Side-chain substitutions in a minibinder against a Rhodospirillales protein

The target was a restriction endonuclease domain-containing protein from Rhodospirillales.

Target sequence: MMPLTLPILSERSFLAWIDQAQPGDRISYHEGLLAVDRAPGPSALHGSARSELDRIADHAMAQAKDGCLLLVQRRIAEDRIAYIAIKASGDKPRRN

Starting binder sequence: ELLKSLSGKDPKNGKFFLVRLFREDGPRSFIIDLYKNGRLEEEINAPYKNRKEMKREQKDVAELLREFGIDPKSVISFIENN

Computed backbone of the complex, before any changes:
Amino acid sequence: MMPLTLPILSERSFLAWIDQAQPGDRISYHEGLLAVDRAPGPSALHGSARSELDRIADHAMAQAKDGCLLLVQRRIAEDRIAYIAIKASGDKPRRN
Amino acid sequence: ELLKSLSGKDPKNGKFFLVRLFREDGPRSFIIDLYKNGRLEEEINAPYKNRKEMKREQKDVAELLREFGIDPKSVISFIENN
Repeated sequence: MMPLTLPILSERSFLAWIDQAQPGDRISYHEGLLAVDRAPGPSALHGSARSELDRIADHAMAQAKDGCLLLVQRRIAEDRIAYIAIKASGDKPRRN
Repeated sequence: ELLKSLSGKDPKNGKFFLVRLFREDGPRSFIIDLYKNGRLEEEINAPYKNRKEMKREQKDVAELLREFGIDPKSVISFIENN
């Protein structure tokens, strides 16, 4: 069961979004402190949730390096950062 | 490694930017930090493989700068010239 009201995102949903998104579309794939939350030691996430977040973060960086995404970190509260991917304009469509 | 940087501020509102050009193994990256009242509020990471891809991303970068309240002209010019 997926929460519909939070920017909690499965790996599968994130990859589907990358394929389907139009230029300029945005998605928040994490809120918190990503470097802490993805790490096996300090993370409050356990088991598959932490490892799924880690893979999502790797996908975001890989797609940014390919020119498909811009990555934005935006402070939303004192100890809370939104991690946002933006579909890059004018890039060629991805093939599946 | 850091190659070049540019900073600037809006004279009316305490917002400023720092844009830095890095070369990592392969692609160049522009990292744009946006500050309000001395505090980092937003960071944009725009890696690209070549100038054509960076040209395509400039519209998105300009929109983010306008949303933050910074005139994008100087930052976009810096990106275009490097």

All structures and changes in binding described here were computed, not measured.

1. The first variant carried A46W/E63Y. In the starting binder, strand residue Ala46 grazed target Leu70, and helix residue Glu63 had no lasting target contact. Predicted binding was weaker, so the starting design remained the baseline. Trp46 rested on target Leu70 and Tyr63 brushed target Arg26, but the salt bridge from binder Lys49 to target Asp66 was lost, as was some nonpolar packing. The added bulk may have shifted the binder.

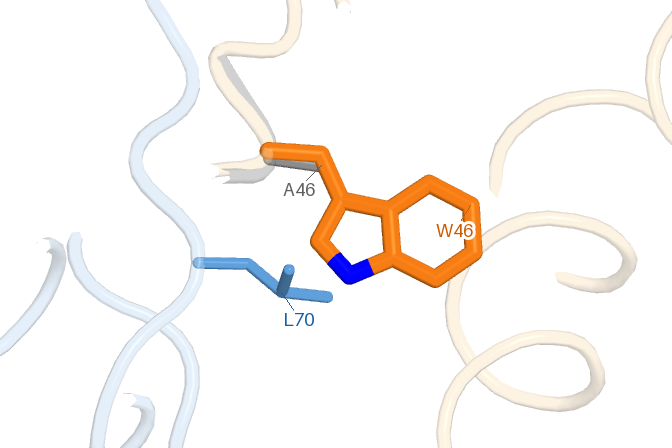
A46W beside target Leu70, with the old side chain gray, the new one orange and the target's residues blue. Each close-up shows one of several predicted models, with close polar atoms joined by dashes; the discussion ignores those that don't recur across predictions.

2. E63Y alone replaced the same helix glutamate, which had no steady partner on the target. It was predicted to weaken binding greatly. Tyr63 again only skimmed target Arg26, so the contacts do not explain the result, although losing a negative charge near that arginine may have mattered.

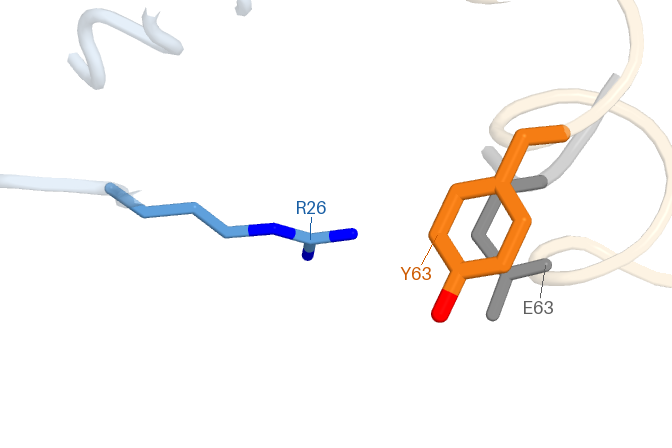
E63Y beside target Arg26.

3. R56I/L64F changed two helix residues. Arg56 had hydrogen-bonded to the backbone of target Gly90 and formed a salt bridge with Asp91, while Leu64 lay against target Val72 and Ile86. The variant underperformed badly in silico. Ile56 touched target Ser89 and Gly90 without either polar link, and Phe64 added target Arg26 to leucine's partners. Lost polar bonds, crowding by the ring, or both could have been responsible.

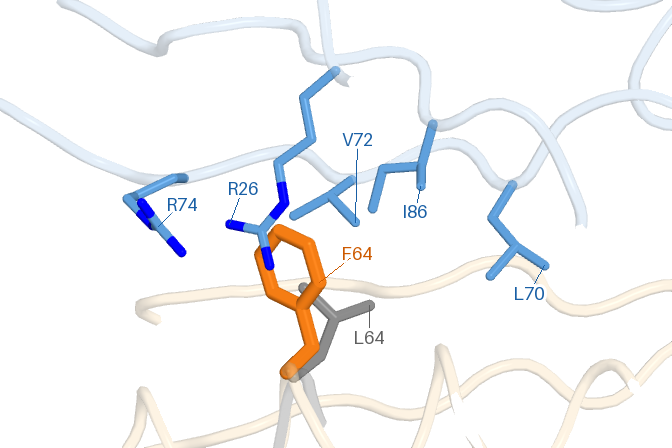
L64F among target Arg26, Leu70, Val72, Arg74 and Ile86.

4. P47F replaced a proline in the binder's interface strand that sat against target Ala64 and Lys65. The substitution was predicted to strengthen binding and became part of the baseline. Phe47 kept both contacts and reached Met61 in the same target helix, while binder Asn45 gained a hydrogen bond to target Gln73. The aromatic ring probably covered nonpolar surface beyond proline's reach.

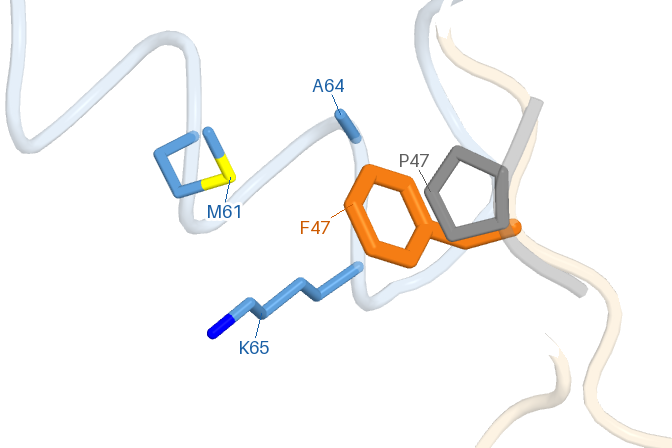
P47F with target Met61, Ala64 and Lys65.

5. I44M/V61F altered strand residue Ile44, which touched target Val72, and helix residue Val61, which touched target Leu70. Predicted binding was much weaker than for the new baseline. Phe61 still met target Leu70, but Met44 made only glancing contact with target Leu71 and Val72, and binder Leu64 parted from Val72. The compact, branched originals may have fitted better, though neither substitution was tested alone.

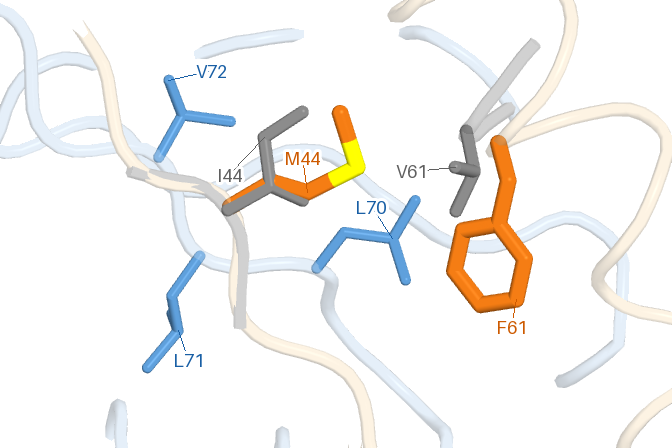
I44M/V61F with target Leu70, Leu71 and Val72.

6. N45D put an acid in place of strand residue Asn45, which paired backbone to backbone with target Leu71 and hydrogen-bonded to target Gln73. It was predicted to diminish binding sharply, and the complex could not be modelled reliably. Aspartate's side chain cannot donate a hydrogen bond, and its charge may have been costly so close to the target strand.

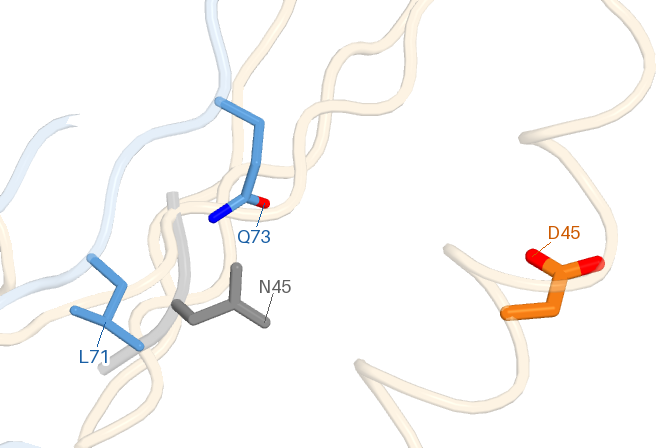
N45D laid onto the baseline pose, near target Leu71 and Gln73.

7. E42D/N45D combined that substitution with a shortening of strand residue Glu42, which touched target Val72 and formed a salt bridge with target Arg74. The pair underperformed severely in silico, leaving the binder's placement uncertain. Because N45D had done the same alone, the effect of the shorter acid could not be judged.

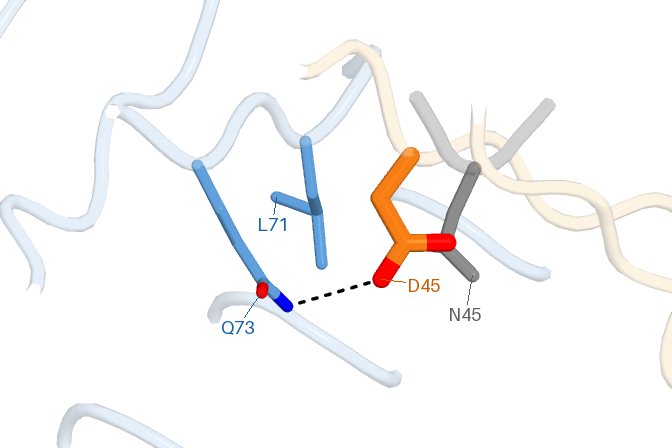
N45D with target Leu71 and Gln73.

8. R39L removed a strand arginine that formed a salt bridge with target Glu78 and lay against target Arg75 despite their like charges. Predicted binding was far weaker, and no dependable pose emerged. The salt bridge was perhaps worth more than any relief from repulsion.

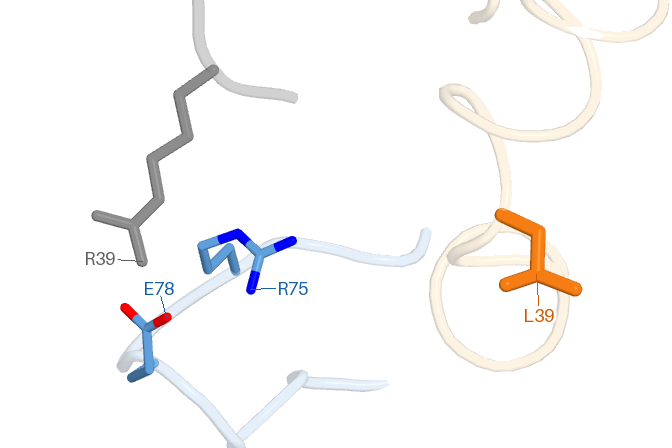
R39L superimposed on the baseline pose, near target Arg75 and Glu78.

9. E42R reversed the charge of the binder glutamate that met target Val72 and Arg74. This was predicted to weaken binding markedly. Arg42 still lay alongside target Arg74, but two neighboring positive charges had replaced a salt bridge, making repulsion the likely cause.

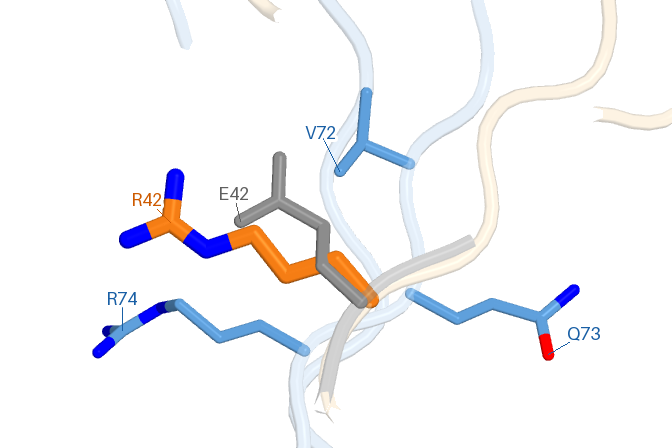
E42R with target Val72, Gln73 and Arg74.

10. R56E/L64K changed the binder helix where, in this baseline, Arg56 leaned on target Gly90 and Asp91, and Leu64 on target Val72 and Ile86. In silico the variant underperformed by a wide margin, with no trustworthy model of its contacts. An acid near target Asp91 and a charge on a nonpolar patch were both plausible liabilities.

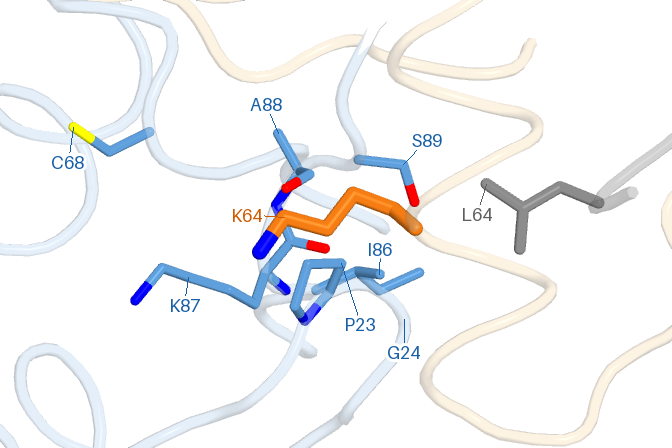
L64K laid onto the baseline pose, with target residues including Ile86, Lys87, Ala88 and Ser89.

11. E41D/E57L replaced strand residue Glu41, whose backbone paired with that of target Arg75, and helix residue Glu57, which touched target Ala88. Together they were predicted to diminish binding greatly, and the binder could not be placed with confidence. Aspartate's poor strand propensity may have disturbed the pairing, but a cost from Leu57 could not be excluded.

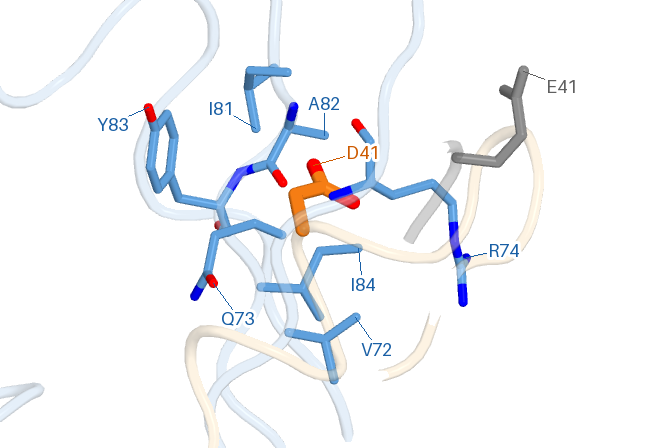
E41D superimposed on the baseline pose, with target residues including Val72, Gln73 and Arg74.

12. E41L put leucine at the same strand position, opposite the backbone of target Arg75. Predicted binding was essentially unchanged, and the baseline kept Glu41. Leu41 preserved the backbone hydrogen bond, while contacts elsewhere were both gained and lost. This position seemed to work through its main chain, with no need for a negative charge.

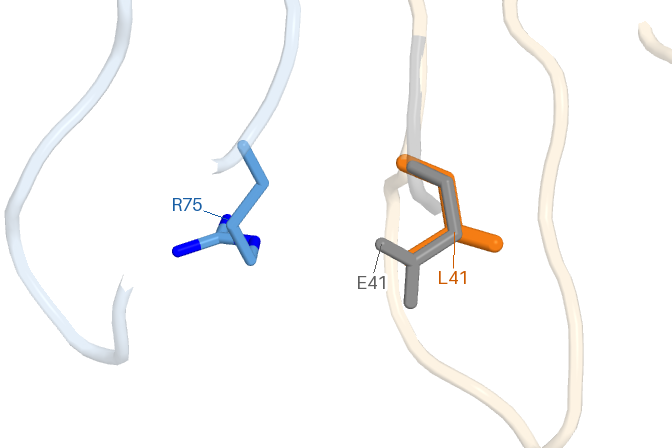
E41L beside target Arg75.

13. R56N shortened and neutralized the binder helix residue that reached target Gly90 and Asp91. The variant underperformed heavily in silico and yielded no reliable arrangement of the two chains. Arginine's length, or its positive charge near the aspartate, probably helped hold the helix against this target loop.

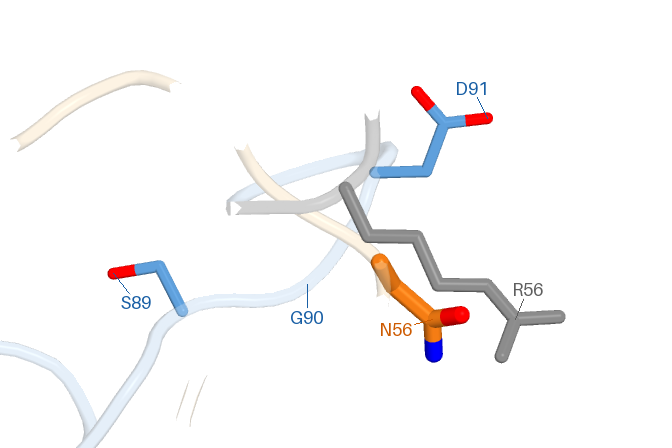
R56N laid onto the baseline pose, near target Ser89, Gly90 and Asp91.

14. E42K substituted lysine for the strand glutamate that touched target Val72 and paired with target Arg74. Predicted binding was very much weaker. The pose was too uncertain to assign contacts, but the agreement with E42R suggested that a positive charge was poorly tolerated opposite Arg74.

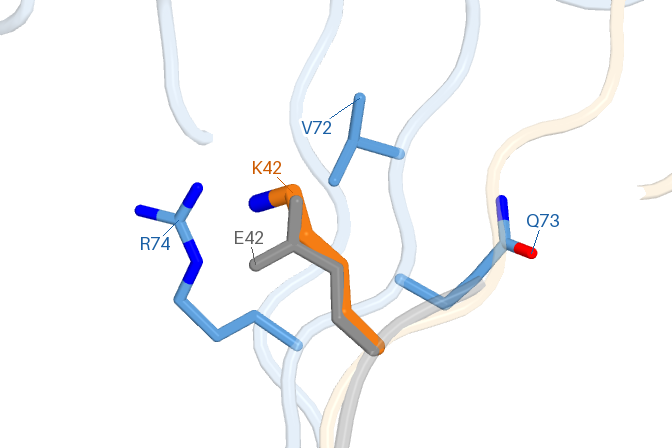
E42K superimposed on the baseline pose, near target Val72, Gln73 and Arg74.

15. L64F, now alone, enlarged the helix leucine lying on target Val72 and Ile86. It was predicted to weaken binding substantially. Phe64 kept both partners and reached target Arg26, but binder Glu42 came away from target Val72, and binder Asp60 from target Leu70. The ring may have been too bulky to let its neighbors sit as before.

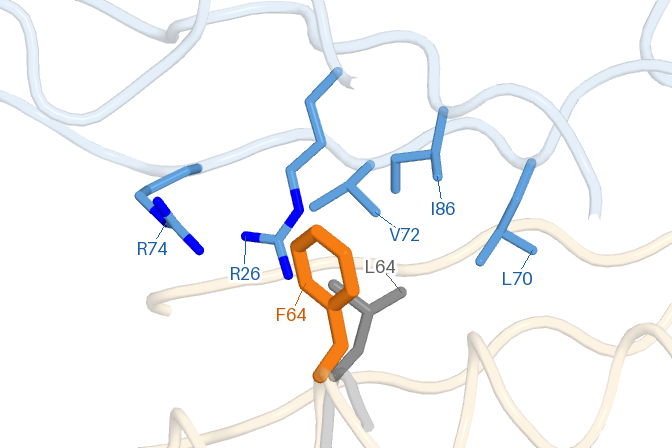
L64F with target Arg26, Leu70, Val72, Arg74 and Ile86.

16. E57A/D60I removed two acids from the binder helix. Glu57 had touched target Ala88, while Asp60 lay against target Leu70, Ala88 and Ser89 and hydrogen-bonded to the serine. The pair was predicted to boost binding, and both substitutions entered the baseline. Ile60 contacted target Leu70, Ile86 and Ala88, and binder Ala57 and Ala46 settled against Leu70. Better nonpolar packing apparently outweighed the lost hydrogen bonds, though neither substitution could be credited separately.

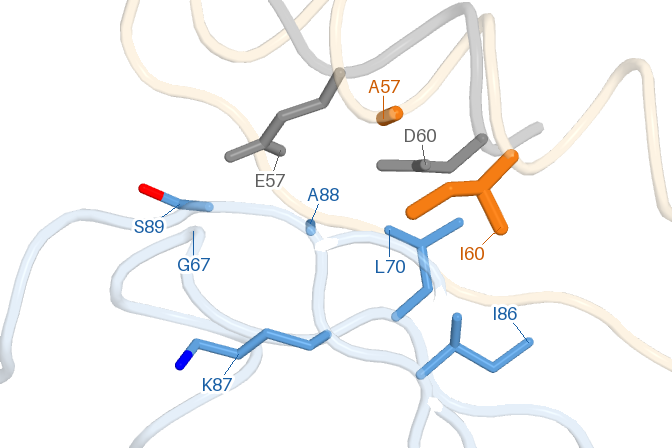
E57A/D60I with target residues including Leu70, Ile86, Ala88 and Ser89.

17. N45L replaced the strand asparagine, which in this baseline made only its backbone hydrogen bond to target Leu71. The variant performed about as well as the baseline in silico and was not carried forward. Leu45 kept that bond and added contacts with target Met61 and Leu71, to no evident benefit. The amide thus seemed dispensable, suggesting that N45D had suffered from its charge or low strand propensity.

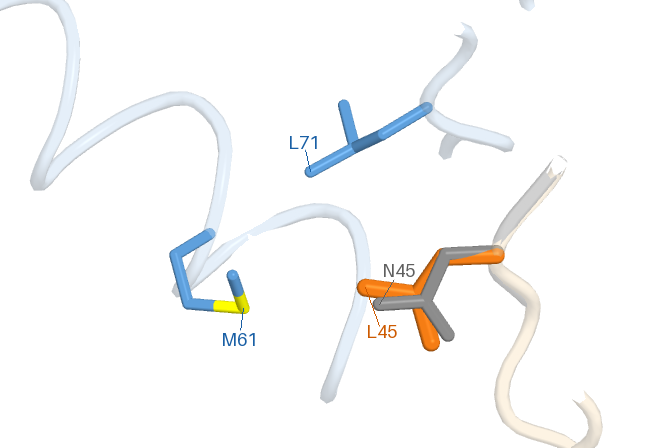
N45L with target Met61 and Leu71.

The best design overall was variant 16, carrying P47F/E57A/D60I, and its predicted binding was far stronger than that of the starting design.

Final binder sequence: ELLKSLSGKDPKNGKFFLVRLFREDGPRSFIIDLYKNGRLEEEINAFYKNRKEMKRAQKIVAELLREFGIDPKSVISFIENN

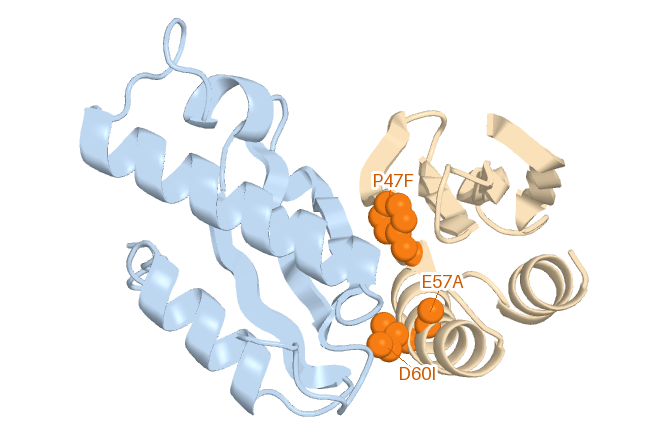
The final complex, with the target pale blue, the binder pale orange and the side chains of P47F/E57A/D60I as orange spheres.

The predictions favored a binder strand that paired with the target's backbone, joining binder positions 41, 43 and 45 to target Arg75, Gln73 and Leu71. Leucine was tolerated at 41 and 45, whereas aspartate was disfavored at 45 and possibly at 41. Complementary charges lined this pairing, with binder Arg39 facing target Glu78 and binder Glu42 facing target Arg74. The final model also held salt bridges from binder Lys49 and Glu67 to target Asp66 and Arg26, respectively, although neither position was varied.

For packing, the predictions favored phenylalanine at binder position 47 against the target helix, and a small Ala57 together with a branched Ile60 over the target patch of Leu70, Ile86 and Ala88. They also favored keeping binder Leu64, the Ile44 and Val61 pair, and the long Arg56 beside the target loop. They argued against a positive charge at binder position 42, leucine at 39, a short neutral residue at 56, and aromatic rings at 63 or 64.